# Edits to a minibinder against a bacterial addiction module antidote protein

Target sequence: MNSGTSRPHDEAVVEMLKADPEFANEYLAVALEQADQPGGQQALLAALRHIAEAQGMSAVAERAGMPRESLYRALSPRGNPTLKTWLAVLNATGLHLSVVRPH

Starting binder, 80 residues: DIEIKIINETIEVNVKGRRKKIPVRIYILKTEEDGKKHIYIFIVYGGKMKFLQIDDDDVDDDIIDKIIEFYLEKIKKELA

Predicted starting complex, target first:
Amino acid sequence: MNSGTSRPHDEAVVEMLKADPEFANEYLAVALEQADQPGGQQALLAALRHIAEAQGMSAVAERAGMPRESLYRALSPRGNPTLKTWLAVLNATGLHLSVVRPH
Amino acid sequence: DIEIKIINETIEVNVKGRRKKIPVRIYILKTEEDGKKHIYIFIVYGGKMKFLQIDDDDVDDDIIDKIIEFYLEKIKKELA
Repeated sequence: MNSGTSRPHDEAVVEMLKADPEFANEYLAVALEQADQPGGQQALLAALRHIAEAQGMSAVAERAGMPRESLYRALSPRGNPTLKTWLAVLNATGLHLSVVRPH
Repeated sequence: DIEIKIINETIEVNVKGRRKKIPVRIYILKTEEDGKKHIYIFIVYGGKMKFLQIDDDDVDDDIIDKIIEFYLEKIKKELA
């Protein structure tokens, strides 16, 4: 039974992330560059959700030390995760934030 | 079936009479599920990403290359 459908873009992103995990760096970097634009925070949250989906939500939740339902809620379109939750999920997906000066 | 190709390019953009080289990375994802073929292209440049979907069964690699070149020209105009 289909409980829902993904948009073609989102489906392609998840497939790309599964096939080349290093695409996650490019995808997240683009979302971070535009996070201060209208809708940018939602796009940033969606980018992390797609990365987690590509690795498996249950596996990511276990590595992040939270229940699967909590991860789903945190990364949902209406989610507003704390900084601590953000960092835990990033670490669970194998990513770290760093600071660079723009040119 | 999943096939990935990554192309690294450099495009030249004229900004106020100066030539500027912008790195571009192109990801081509070809998938086939239930006999349906999909081609997805992600073009990453300067902290931006363009997404293209090609759902035409008659598209070969030569046509894909021409489509990419067309969009690289559009990006040059955007950045100029």

All structures and binding outcomes described here were computed by a predictive model, and none was measured.

## Binder strands facing target H9, A12 and M16

The F51Y mutant was predicted to bind more weakly than the starting design. Binder F51, on strand 4, had rested against target H9 and A12. Tyrosine only added a hydroxyl to that ring, yet the mutant could not be placed on the target with confidence, leaving the cause unclear.

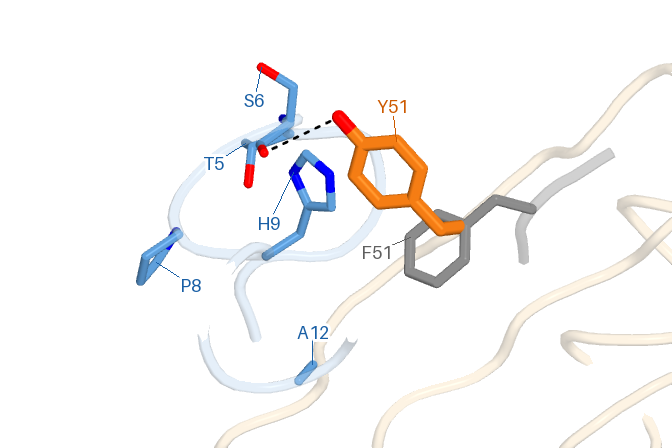
F51Y near target H9 and A12, with the old side chain in gray, the new one in orange and target residues in blue. Only one of the repeated predictions is pictured each time, with dashes for its possible hydrogen bonds; some don't hold up in repeat predictions, and the text doesn't count them.

Y27F/F51V left the binder weaker in the prediction. Binder Y27, on strand 2, had lain against target M16, F23 and E26. The edits removed its hydroxyl and shrank the side chain facing target H9 and A12. Either could have mattered, as no reliable complex emerged.

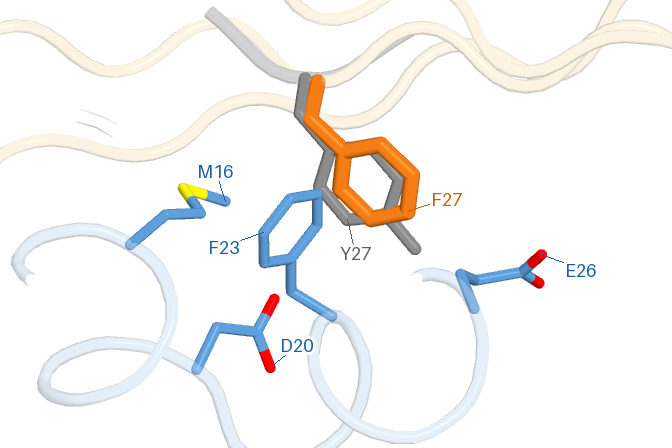
Y27F beside target M16, D20, F23 and E26.

In silico, L29F/G47Y looked like a downgrade. Binder L29, on strand 2, had contacted target A12, E15 and M16, while loop residue G47 had grazed target V30, E33 and Q34. The added rings may have crowded these sites, but the mutant's placement was too uncertain to tell.

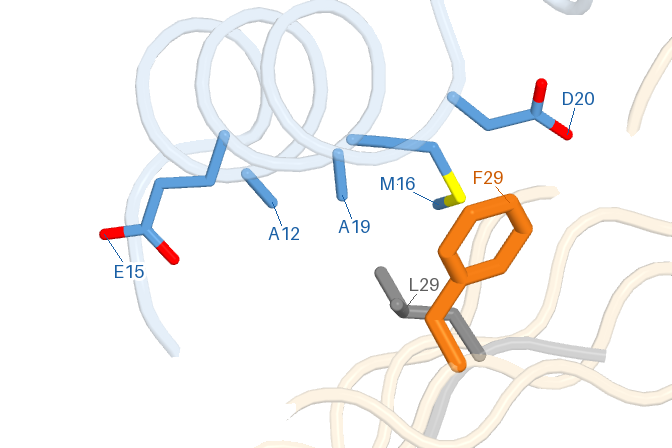
L29F beside target A12, E15 and M16.

I6V/L29K/F51M weakened the modelled interaction. It shortened binder I6, a strand 1 residue just within reach of target D20, put a charge at position 29 and replaced the ring at 51 with a flexible chain. Lost nonpolar packing was a plausible cause, though no dependable pose was obtained. The starting design remained the current lead.

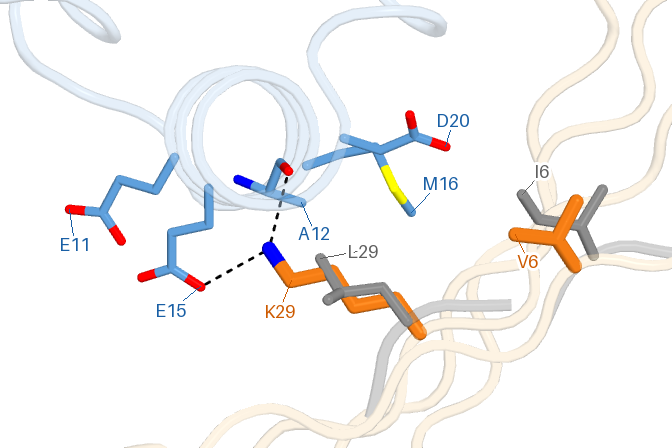
L29K and I6V with target A12, E15, M16 and D20.

## The nonpolar surface from target V13 to V30

The predicted effect of F42W was stronger binding. On binder strand 3, tryptophan kept the phenylalanine's contacts with target A12, V13, M16 and F23, although binder F51 lost touch with target A12. The larger indole probably filled this nonpolar patch more completely. The mutant became the current lead.

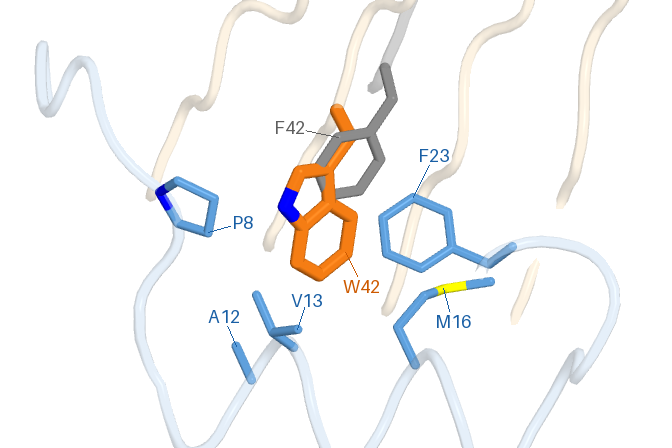
F42W among target A12, V13, M16 and F23.

The computed binding of I6V/V44F/V59A was far stronger than that of the current lead. Binder V44, on strand 3, had only brushed target E26 and V30, whereas F44 packed against target F23, E26, Y27 and V30, taking over the F23 and Y27 contacts from binder M49. Binder I4 and R25 gained packing with target D20 and E26, respectively. Binder V6 still grazed target D20, and loop position 59 made no lasting contact in either form. The ring's added reach was the likeliest explanation, although V44F was not tested alone. All three edits were carried forward.

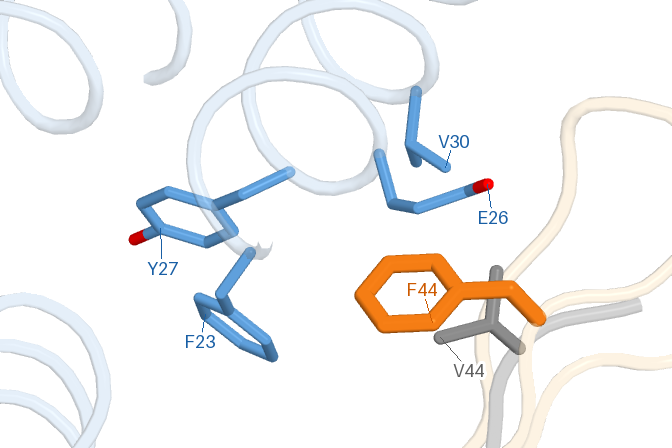
V44F facing target F23, E26, Y27 and V30.

Y40F/W42F/G46E left a much weaker binder in the model. In the current lead, binder W42 also formed a hydrogen bond with target H9. Phenylalanine preserved the packing but lacked the indole NH needed for that bond. Binder F40 touched target A12 as Y40 had, and loop position 46 stayed off the target. A new backbone hydrogen bond from binder G47 to target Q34 evidently did not compensate. The earlier result for F42W suggested that its reversal contributed to the loss.

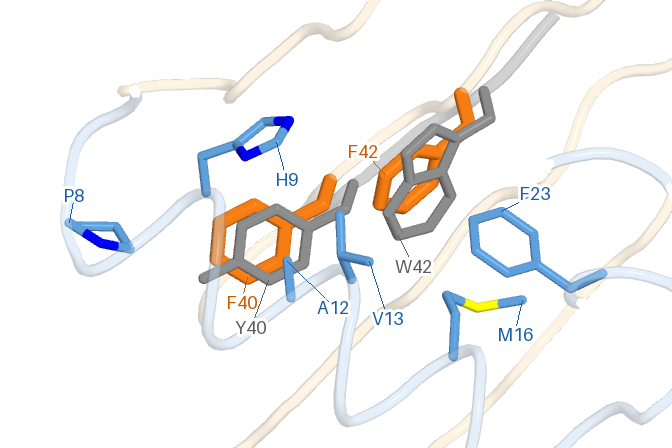
W42F and Y40F with target H9, A12, V13, M16 and F23.

Checked computationally, L29D/W42F/G47M looked like a large downgrade. Binder D29 kept only the target M16 contact and brought a negative charge close to target E15, probably causing repulsion. The hydrogen bond to target H9 disappeared again with the loss of binder W42. Binder M47 reached target A29 and E33, but any benefit was apparently outweighed.

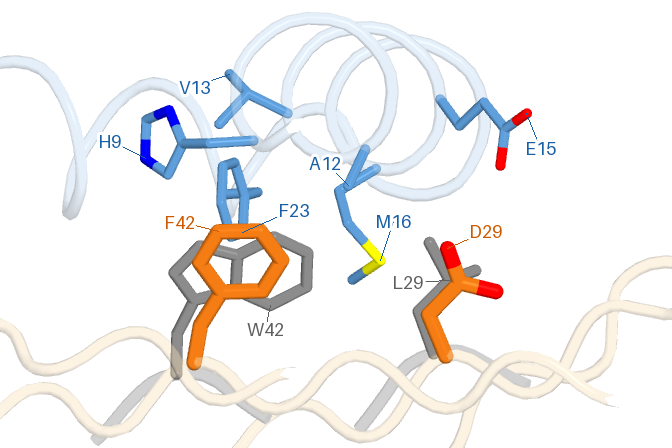
W42F and L29D with target H9, A12, E15, M16 and F23.

R25D/Y40R/K48R was predicted to weaken the interaction sharply, and gave no trustworthy pose. Binder R25, on strand 2, had packed against target E26, so aspartate may have set like charges together. Y40R put a charged chain where a ring had covered target A12, while K48R conserved a charge that barely reached target V30 and Q34.

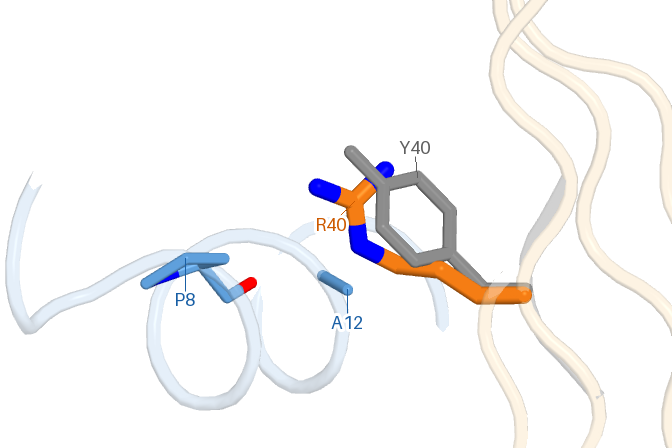
Y40R near target P8 and A12, with the mutant overlaid on the earlier design's pose.

The expected effect of R25F/F44M/Q53K was much weaker binding. It removed the binder's positive charge beside target E26, replaced the ring covering target F23, Y27 and V30, and added a charge where binder Q53 had skimmed target P8. Without a credible complex, the loss could not be assigned to one edit.

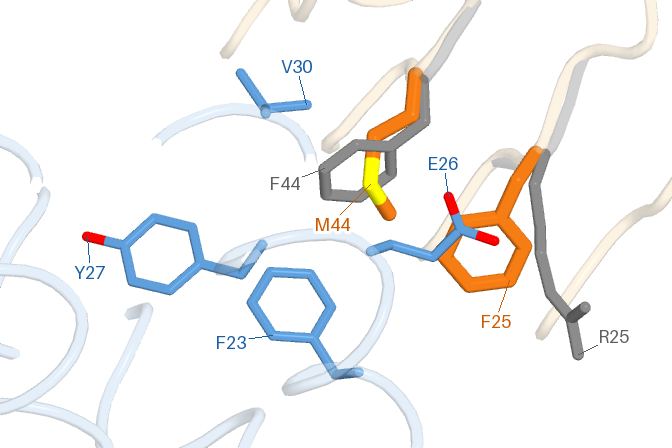
F44M and R25F near target F23, E26, Y27 and V30, with the mutant overlaid on the earlier design's pose.

## The target's N-terminal loop

The predicted binding of T31E/F51Y was stronger than that of the current lead. Binder T31, on strand 2, had made no steady contact, but E31 packed against target R7 and formed a salt bridge with it. Binder H38 now met target T5 and S6, and binder Y40 hydrogen-bonded to the target R7 backbone, while binder L29 lost target A12. Binder Y51 contacted target H9 just as F51 had. Because F51Y alone had fared worse in the starting design, the gain probably came from holding the loop through R7, though the backgrounds differed. Both edits were kept.

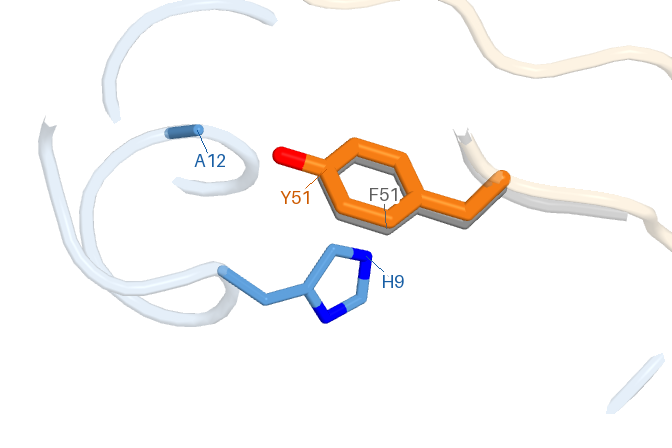
F51Y beside target H9 and A12.

E31Q/H38L left the binder far weaker by prediction. Neutral Q31 lost the salt bridge and packing with target R7, and L38, on strand 3, lost target T5 and S6. Binder Y40's bond to the target backbone also disappeared, as did binder L29's contacts with target E15 and M16. This polar loop seemed to need charged or polar partners, although the two edits were not separated.

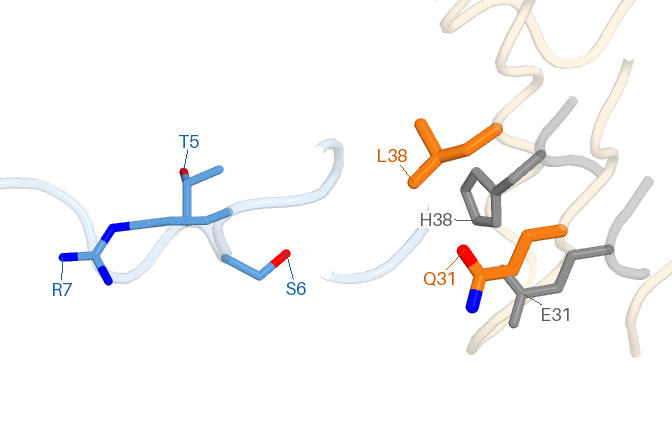
H38L and E31Q with target T5, S6 and R7.

## Side chains along binder strands 2 and 3

In the model, Y27H looked like a downgrade. Binder H27 retained target M16 and F23 but no longer reached target E26, and binder L29 lost target M16. The smaller, more polar ring probably covered this surface less well.

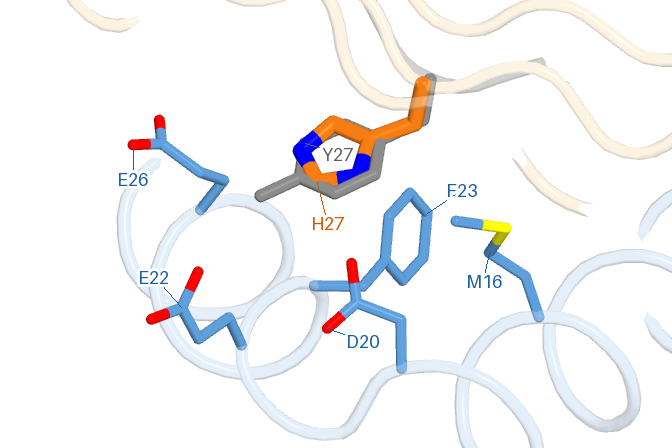
Y27H beside target M16, F23 and E26.

E33D left the computed interaction about the same and was not kept. Binder E33, on strand 2, had no stable partner, and D33 only grazed target S3, consistent with a peripheral position where the charge was conserved.

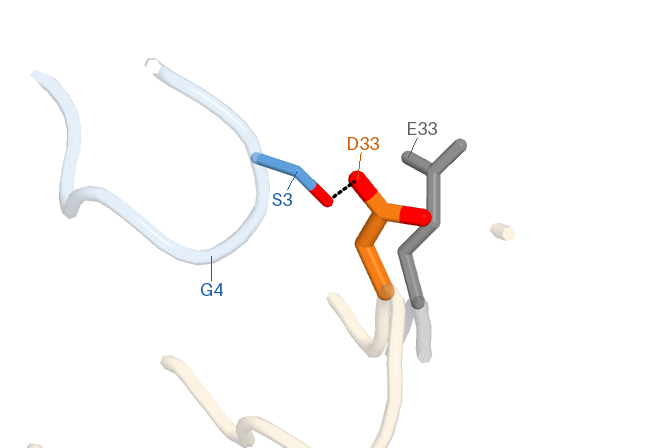
E33D near target S3 and G4.

The predicted effect of F44Y was weaker binding. Binder Y44 still packed against target F23, E26, Y27 and V30, so the contacts did not explain the loss. The hydroxyl may have been costly to bury without a hydrogen-bonding partner.

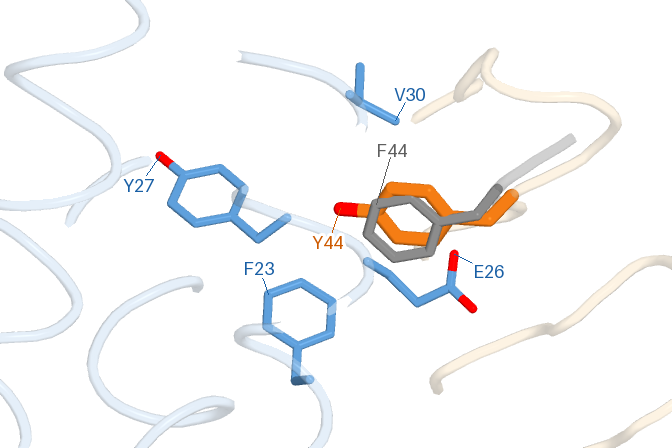
F44Y facing target F23, E26, Y27 and V30.

The modelled binding of L29G was weaker than that of the current lead. Binder L29 had packed against target E15 and M16, whereas glycine scarcely reached M16. Binder I2 gained packing with target M16 and binder D55 a hydrogen bond with target S6, but these apparently did not offset the missing side chain. Glycine may also have loosened the strand.

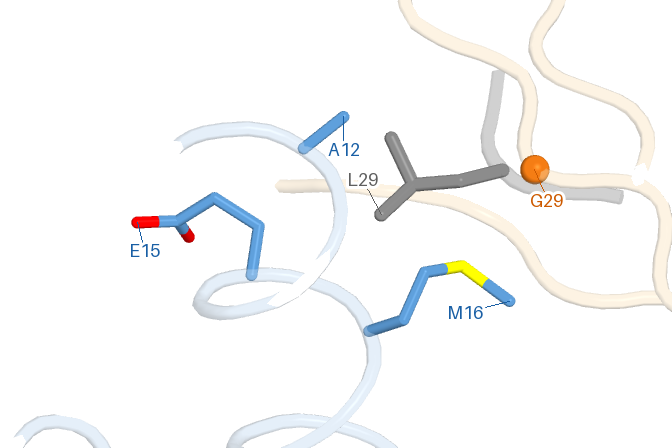
L29G beside target A12, E15 and M16.

## The resulting complex

The best design carried I6V/T31E/F42W/V44F/F51Y/V59A. It was predicted to bind far more strongly than the starting design, with a confidently modelled interface.

Final binder: DIEIKVINETIEVNVKGRRKKIPVRIYILKEEEDGKKHIYIWIFYGGKMKYLQIDDDDADDDIIDKIIEFYLEKIKKELA

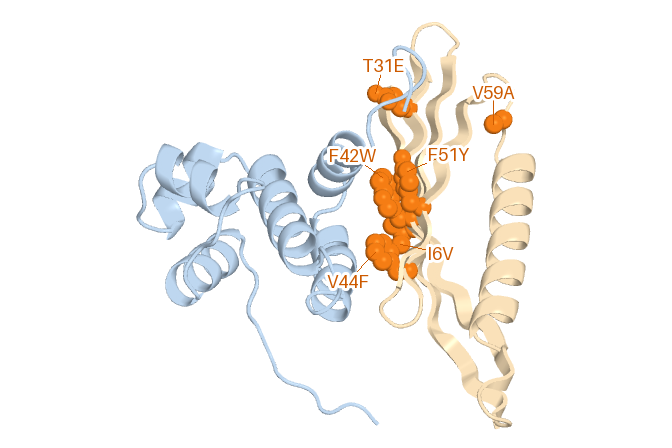
The whole final complex, with the target in pale blue, the binder in pale orange and side chains that differ from the start as orange spheres.

The predictions favored large aromatic side chains on the binder's sheet against the target's helices. Tryptophan at binder position 42 covered target A12, V13, M16 and F23 and hydrogen-bonded to H9. Phenylalanine at 44 covered target F23, E26, Y27 and V30. Binder I4, Y27 and L29 added packing around target M16, and binder R25 lay against target E26.

At the target's N-terminal loop, the predictions favored polar partners: binder E31 for the charge of R7, Y40 for its backbone, H38 for T5 and S6, and Q53 for a hydrogen bond to S6. Binder position 51 held a ring against target H9, with no clear advantage for tyrosine.

Single edits argued against phenylalanine at binder position 42, tyrosine at 44, histidine at 27 and glycine at 29. Combined edits suggested, less firmly, avoiding acidic side chains opposite target E15 or E26 and preserving the negative charge that faced target R7.